This is a target and a 63-residue minibinder designed against it, improved by trial and error.

Target, an RNase H-like domain-containing protein from the fungus Austropuccinia psidii: MTVDRVKAIESLRQALTTDALLLIPDFKLTFKLYIDASGDGLCAALHQVQIINDKPVEGPIFFISRKIKPTEARYGASQMKFLCLLWALEKLNYFLEGCVVELITNFTAVTSL

Starting binder: MSRVEELAEKFDKALEKAEKLKKEKNVTIPLLVFEFDGSEVEIYAEIYSDGSSVLKIKRKRIQ

Structure prediction before any mutation:
Amino acid sequence: MTVDRVKAIESLRQALTTDALLLIPDFKLTFKLYIDASGDGLCAALHQVQIINDKPVEGPIFFISRKIKPTEARYGASQMKFLCLLWALEKLNYFLEGCVVELITNFTAVTSL
Amino acid sequence: MSRVEELAEKFDKALEKAEKLKKEKNVTIPLLVFEFDGSEVEIYAEIYSDGSSVLKIKRKRIQ
């Protein structure tokens, strides 16, 4: 399931980044950073909730993905998620520098509360 | 141990400690502070009054 799921996620991200309408970032607001490290790939999505017509509307800002390197294949699930986080912080620094970011992931202990 | 392995282990241990504190409401729990890519990165949890929680990251350029 993992390889086919990673390929499906990558195909969806490509379609979204090719033709999707992205929000214009508001750097005065908190970003939401979604990370997922599954199978052979890393992905991250940057979202923001903006007030439009007095209603909160969540939308995408940017998407990134890559395949893991051979040297990374030895990491366990927790390590792979942390690798994904570090990679996203590096690649999305333009958006995230100086901002507070809400992290959305399935790290086990805290996110399920 | 690689940098990723070291930080992931510290983060997992911090999450275990935070789980013991999740009964407290309206608190902020620091989890991990480290240097990365010329910045100080802080990961923390906010526990709200309804018992829900979120993870947050603050990134500050090192002078």

The binding site on the target combines a helix and a strand. The helix offers a mostly greasy face (F82, L83, L85, L86, L89, L96) with polar residues around it, including S78, Q79, E90 and N93. The strand runs from G98 to L103. Loop residues R74, Y75, E97, F107 and L113 fill in the edges.

The binder meets this site with its first helix and a sheet. V4, L7, A8 and F11 on the helix, with L32, F34 and F36 on the first strand, gather around the target's helix, especially F82. The binder's third strand lies alongside the target's strand, where L55, I57 and R59 form backbone hydrogen bonds with L103, V101 and G98.

Structures and verdicts alike are computed: nobody has measured these affinities, so every gain or loss below is a prediction. Each candidate is compared with the incumbent, the best design so far, which at first is the starting binder.

## Candidate 1: D12T + S53N

Both substitutions touch polar contacts. On the binder's helix, D12 hydrogen-bonds to the target's S78. On its third strand, S53 bonds to the backbone of V110 and rests against L113.

The prediction shows no real change, and the incumbent stays. T12 only grazes S78 and V110, while N53 has no lasting contact with the target. Perhaps these polar contacts at the rim contribute little, since weakening both costs nothing visible.

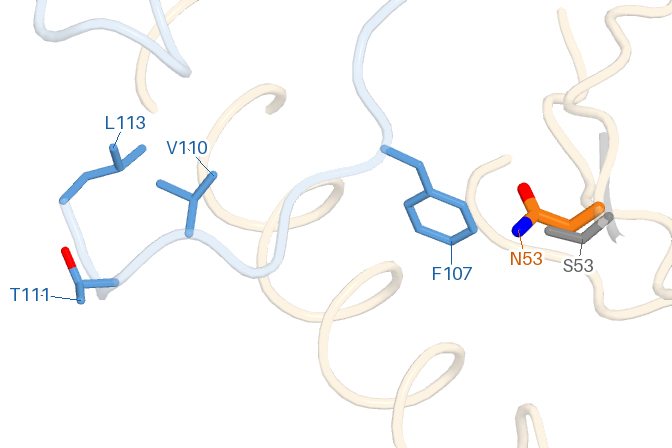
S53N beside the target's F107, V110, T111 and L113, with the old side chain in gray, the new one in orange and the target's residues in blue. Only one of the repeated predictions is pictured each time, with dashes for its possible hydrogen bonds; the text follows the consensus of the predictions, so the two can differ.

## Candidate 2: E5L + S52A + R61K

E5, near the start of the binder's helix, forms a salt bridge with the target's R74 and leans on Y75. R61, at the far end of the third strand, forms another with E97. S52 has no lasting contact.

This one is a predicted loss, so the incumbent stays. K61 keeps the salt bridge to E97, but L5 gives up the one to R74 and rests on Q79 instead. The missing charge pair is a plausible cause, though the three substitutions were not tested apart.

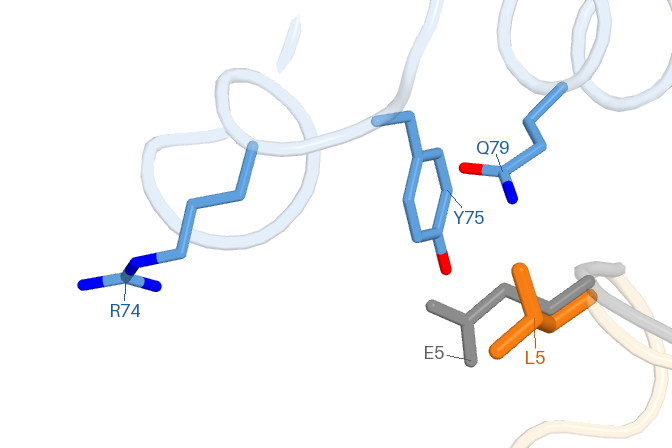
E5L with the target's R74, Y75 and Q79.

## Candidate 3: S52F + L55I

S52 again starts without a target contact. L55, on the third strand, shares backbone hydrogen bonds with the target's L103 and covers L103 and V110 with its side chain.

The predicted binding holds level, and the incumbent keeps its place. I55 repeats every contact of L55, and F52 finds none. Leucine and isoleucine are equally greasy and equal in size, which probably explains the tie.

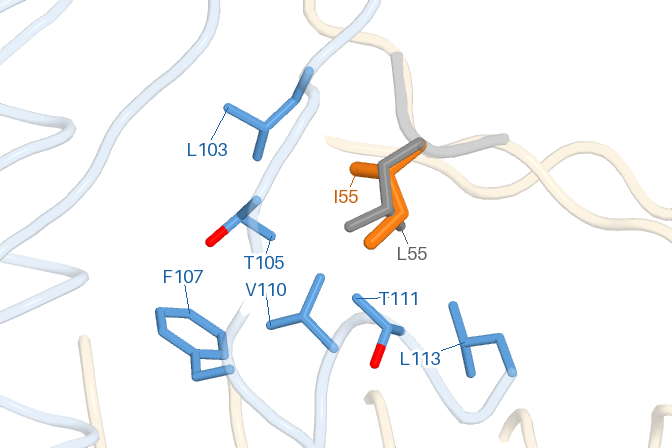
L55I with the target's L103, T105, F107, V110, T111 and L113.

## Candidate 4: V33T + S39N + R59M

R59 sits on the third strand, where its side chain hydrogen-bonds to N93 and to the backbone of L89 in the target, while its own backbone pairs with G98. V33 and S39 have no lasting contact.

Here comes a predicted gain, and this candidate becomes the incumbent. M59 keeps the backbone pairing and lays its side chain against L89 and L96; N39 brushes N93 and E97. An apolar side chain plausibly suits the two leucines better than a charged one, but the three substitutions arrived together. One blemish appears: the binder's D37 now lies close to the target's E90, negative beside negative.

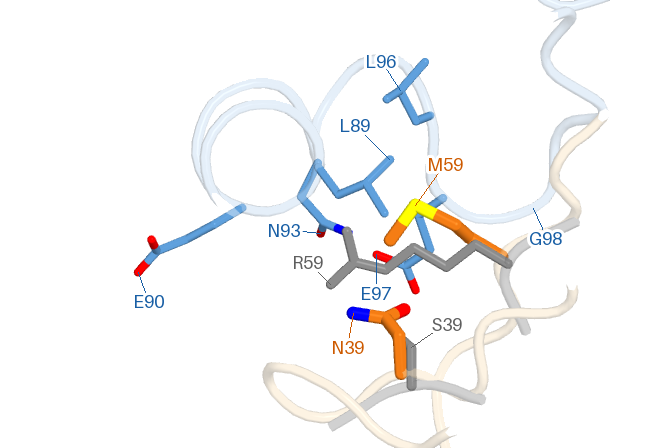
R59M and S39N with the target's L89, E90, N93, L96, E97 and G98.

## Candidate 5: A8V + N39G + Y44S

A8, on the binder's helix, fits against the target's Q79 and F82. N39 lightly touches N93 and E97, and Y44, on the second strand, lightly touches V100.

The model predicts a loss, and the incumbent stays. V8 keeps its neighbors and adds S78, but G39 and S44 lose their contacts. Elsewhere, the hydrogen bonds from S2 to Y75 and from D12 to S78 disappear. The bulkier valine may disturb the helix's fit, though the trio leaves that unproven.

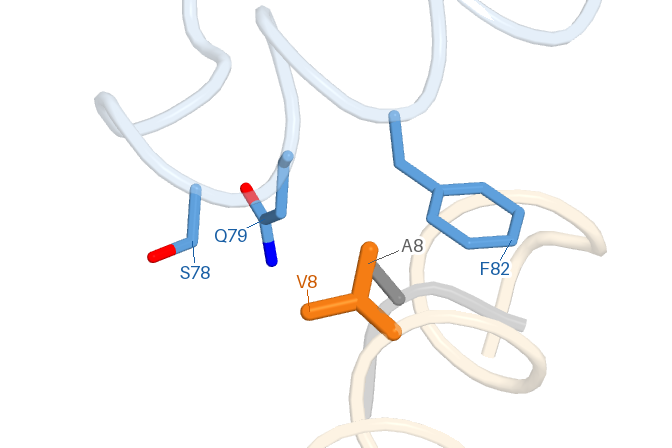
A8V with the target's S78, Q79 and F82.

## Candidate 6: F11W + R61I

F11 lies on the binder's helix against two target aromatics, F82 and F107. R61 holds its salt bridge with E97.

Again there is a predicted loss, and the incumbent is kept. W11 still covers both phenylalanines, whereas I61 touches E97 without any charge to offer it. Losing that charge pair is one likely reason, but the wider tryptophan could also share the blame.

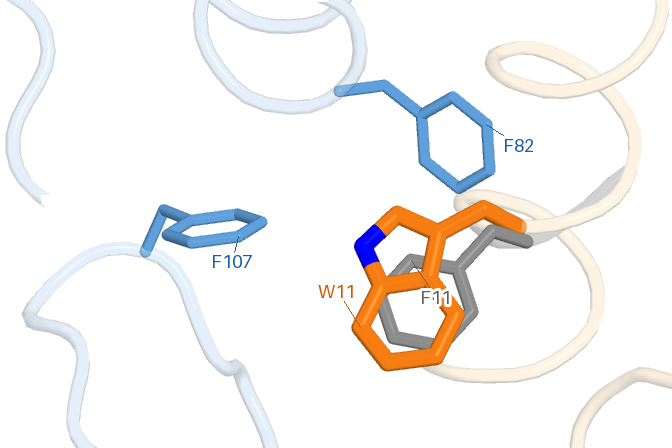
F11W with the target's F82 and F107.

## Candidate 7: V4W + K56V

V4, early in the binder's helix, nestles against the target's Y75 and L83. K56, on the third strand, lies along V100.

The predicted loss is large, and the incumbent stands. W4 leaves Y75 and L83 for L86, V56 only skims V100 and V101, and S2 no longer bonds to Y75. Tryptophan is probably too big for the place valine held, although K56V may contribute.

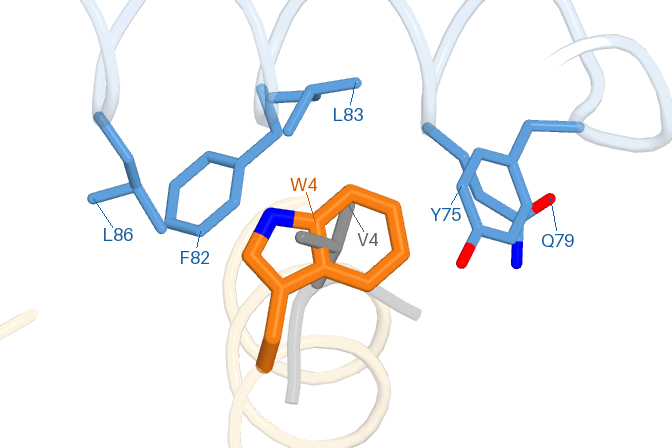
V4W with the target's Y75, Q79, F82, L83 and L86.

## Candidate 8: V4A + D12N + F36E

V4 is tested from the small side this time. D12 bonds to the target's S78, and F36, on the binder's first strand, sits against L86 and E90.

It scores as a predicted loss, leaving the incumbent in place. N12 keeps the bond to S78, but A4 makes only faint contacts and E36 makes none that last. Putting a negative charge near E90 in place of an aromatic ring is an unpromising exchange, and the smaller A4 may add to the cost.

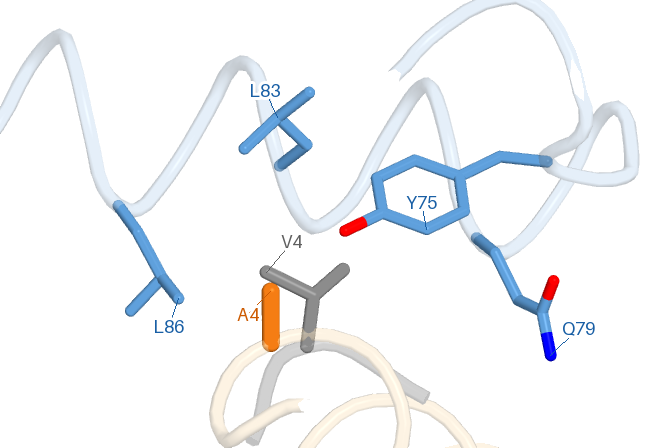
V4A with the target's Y75, Q79, L83 and L86.

## Candidate 9: A8T + F36W + I57W

A8 touches Q79 and F82, and F36 touches L86 and E90. I57, in the middle of the third strand, pairs with the backbone of V101 and fills space against L85 and L103.

Despite the added bulk, the outcome is a predicted loss, and the incumbent remains. W57 reaches L33, L85, L89, L96, V101 and L103, and W36 gains hydrogen bonds to E90 and the backbone of L86. T8 trades F82 for S78. The contacts don't explain the result; more of them simply did not mean a better prediction.

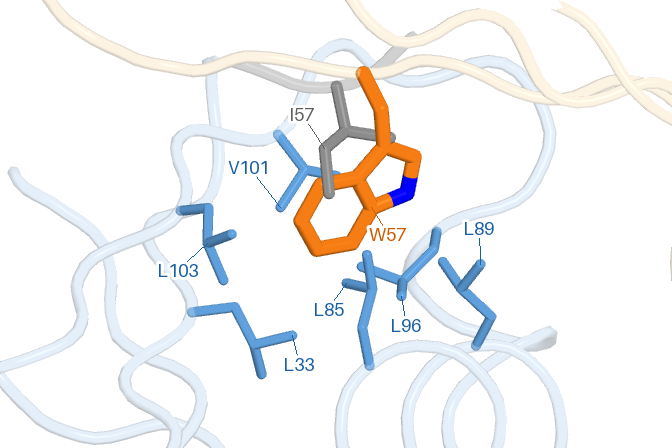
I57W with the target's L33, L85, L89, L96, V101 and L103.

## Candidate 10: L32E + F34Y

These neighbors on the binder's first strand both face the target's helix: L32 meets F82, and F34 meets F82 and L86.

The verdict is a large predicted loss, with no change of incumbent. The model cannot place this complex reliably, so there are no new contacts to read. A charged glutamate facing a phenylalanine is the likelier culprit, yet the added hydroxyl of Y34 cannot be cleared.

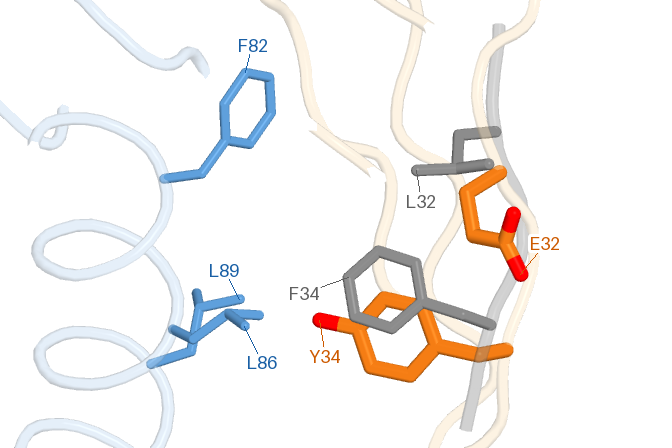
F34Y and L32E with the target's F82, L86 and L89.

## Candidate 11: F11M + D37S

F11 covers F82 and F107. D37, in a binder loop, is the residue whose negative charge lies near the target's E90.

The two designs come out even, and the incumbent stays. M11 keeps F82 but drops F107, while S37 lightly touches E90 without repelling it. A small cost and a small benefit might cancel here, but the pair cannot show that.

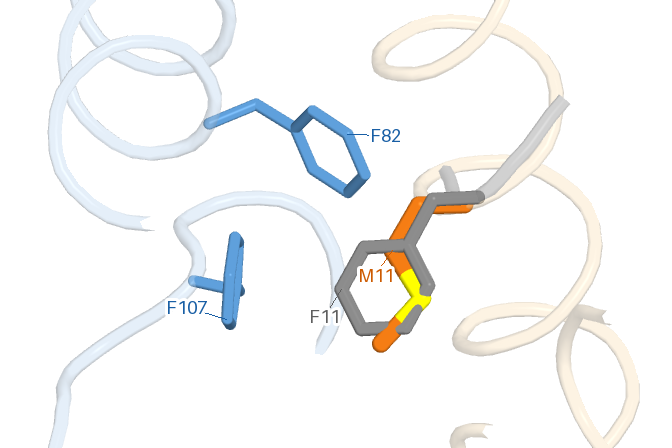
F11M with the target's F82 and F107.

## Candidate 12: A8M + K56D + I57V

A8 rests on Q79 and F82, K56 on V100, and I57 on L85 and L103 beside its backbone pairing with V101.

A large predicted loss follows, and the incumbent holds. M8 and D56 keep their neighbors, while V57 lets go of L85 and finds L89 and V101. Three other binder residues, V4, D12 and L32, lose contacts too. Aspartate lacks lysine's long greasy stem and reverses its charge, a plausible handicap beside V100, but no single substitution can be singled out.

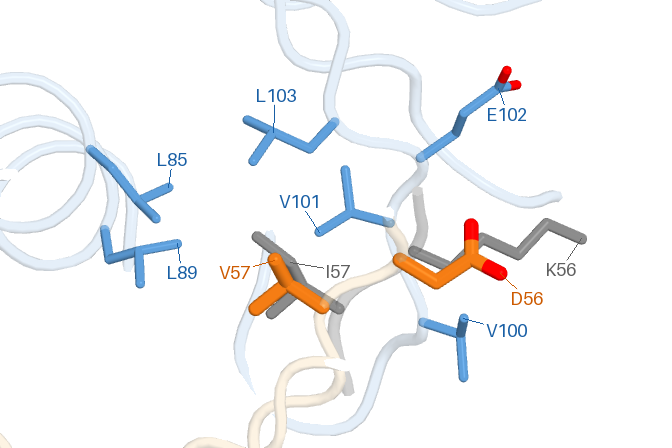
I57V and K56D with the target's L85, L89, V100, V101, E102 and L103.

## Candidate 13: Y44W + K58M + M59Y

Y44 and K58 make only light contacts, with V100 and C99 respectively. M59 is the newer residue lying against L89 and L96.

Predicted binding is unchanged, so the incumbent continues. W44 and M58 settle more firmly on V100 and C99, and Y59 keeps both leucines while adding N93. Tyrosine's ring can cover leucines much as methionine does, which may be why position 59 accepts it.

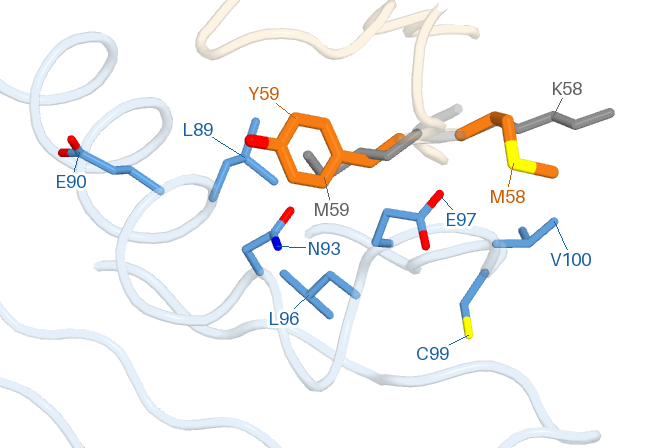
M59Y and K58M with the target's L89, E90, N93, L96, E97, C99 and V100.

## Candidate 14: K10R + F11Y + L55I

K10 points away from the target. F11 covers F82 and F107, and L55 pairs with L103 while touching F107.

Nothing moves in the prediction, and the incumbent stays. Y11 holds F82 but releases F107, I55 keeps its pairing and its grip on L103, and R10 is as idle as K10. Each substitution is conservative in character, which fits the flat result.

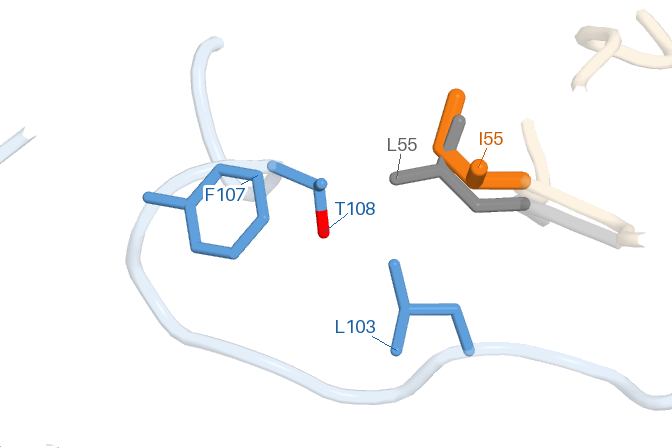
L55I with the target's L103, F107 and T108.

## Candidate 15: E5M + L7R

E5 leans on Y75 near the start of the binder's helix. L7, one of the residues facing the target's helix, sits against F82.

This pair brings a large predicted loss, and the incumbent is retained. M5 reaches Y75 and Q79, and R7 still touches F82. The contact survives, then, but a positive charge is a poor match for a greasy surface, which is the probable trouble.

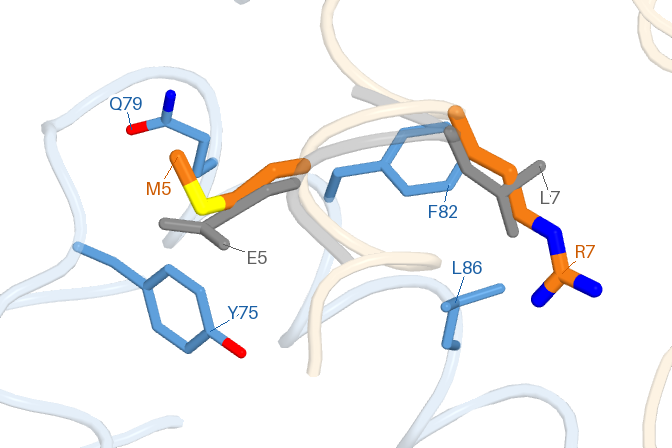
E5M and L7R with the target's Y75, Q79, F82 and L86.

## Candidate 16: L7Q + F11Y + M59S

L7 and F11 both meet F82 from the helix, F11 also reaching F107. M59 covers L89 and L96 from the third strand.

The outcome is another large predicted loss, and the incumbent is untouched. No trustworthy placement emerges for the complex. F11Y was harmless in the company of K10R and L55I, so suspicion falls on L7Q and M59S, each of which puts a polar side chain where a greasy one had been.

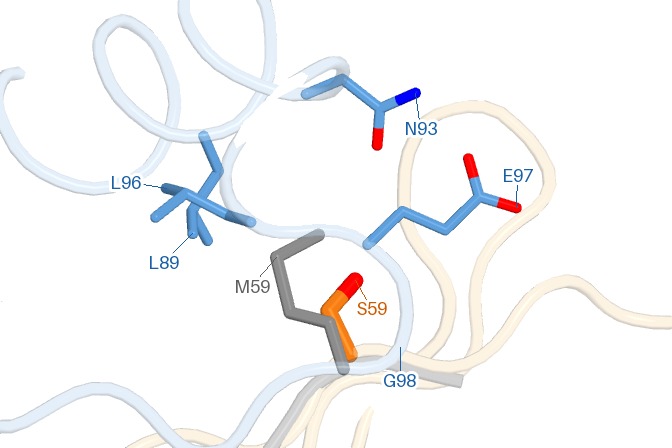
M59S with the target's L89, N93, L96, E97 and G98.

## Candidate 17: K25R + D37N

K25 is in a binder loop, away from the target. D37 still sets its negative charge near E90.

The result is a predicted gain, and this candidate becomes the incumbent. N37 lightly touches E90, and R25 touches nothing lasting. Removing the clash of like charges is the natural explanation, held with some doubt: D37S removed it too, alongside F11M, without a gain.

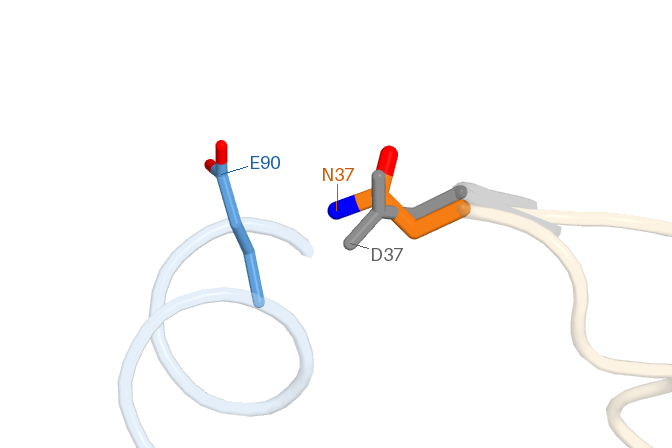
D37N with the target's E90.

## Candidate 18: L21E + L55I

L21, toward the end of the binder's helix, has no lasting target contact. L55 pairs with L103 and covers it.

Prediction puts the two designs level, and the incumbent stays. E21 remains clear of the target, while I55 keeps the pairing and also touches V110. A charge placed away from the interface has little there to upset.

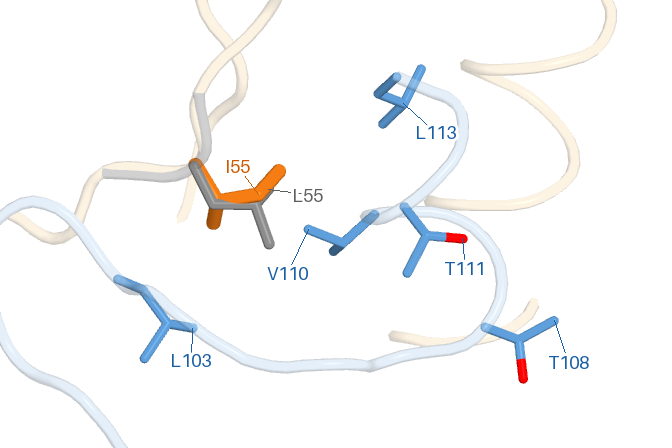
L55I with the target's L103, T108, V110, T111 and L113.

## Candidate 19: V54P + L55I

V54 lies against the target's E102 from the third strand, next to L55 and its pairing with L103.

Once more the prediction does not shift, and the incumbent stays. P54 still touches E102, and I55 preserves both the pairing and the side-chain contact. With the local contacts intact, a tie is unsurprising.

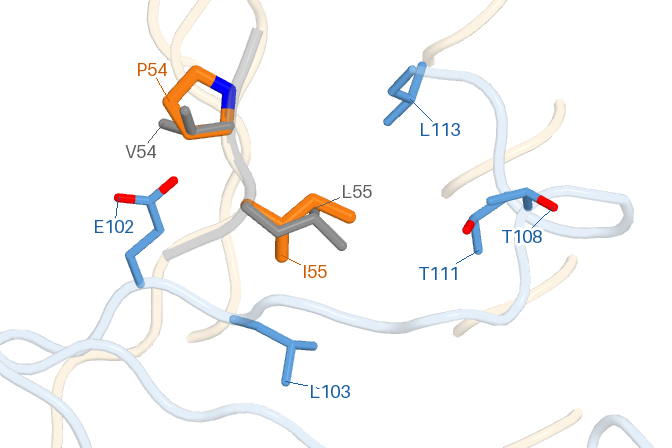
L55I and V54P with the target's E102, L103, T108, T111 and L113.

## The best design

The best design is candidate 17, which carries V33T, S39N, R59M, K25R and D37N. It is predicted to bind far better than the starting binder. In its final model, N39 hydrogen-bonds to N93, M59 covers L89 and L96, and both salt bridges, E5 to R74 and R61 to E97, are present.

Final binder: MSRVEELAEKFDKALEKAEKLKKERNVTIPLLTFEFNGNEVEIYAEIYSDGSSVLKIKMKRIQ

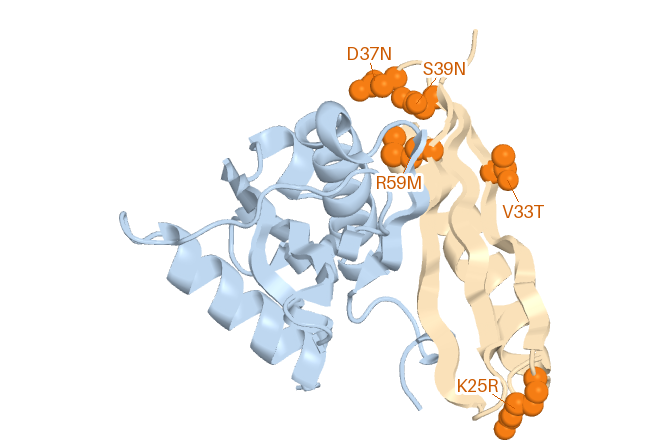
The whole final complex, with the target in pale blue, the binder in pale orange and the side chains that differ from the start as orange spheres.

## What this target wants from a binder

The predictions favor a greasy core around the target's F82, L86 and L89. At binder position 7, leucine looks important: arginine and glutamine both came with large losses. L32 and F34 also seem best left apolar, though they were changed only together. Position 11 is more forgiving, since tyrosine and methionine each appeared in a candidate that held level.

Size matters as well as greasiness. V4 fared poorly as tryptophan or alanine, A8 as valine, threonine or methionine, and I57 as tryptophan or valine. Every one of those changes had company, so these are cautions more than rules.

On the third strand, the predictions favor keeping the backbone pairing with the target's G98, V101 and L103. Position 55 takes leucine or isoleucine equally well. Position 59 favors a side chain that can cover L89 and L96: methionine arrived with a gain and tyrosine held level, while serine was part of a large loss. K56 is best kept, as valine and aspartate both accompanied large losses.

Charge should answer charge. A positive residue at 61 suits E97, and E5 suits R74, while a negative one near E90 is best avoided. Positions away from the target, such as 10 and 21, tolerate change but offer little obvious leverage.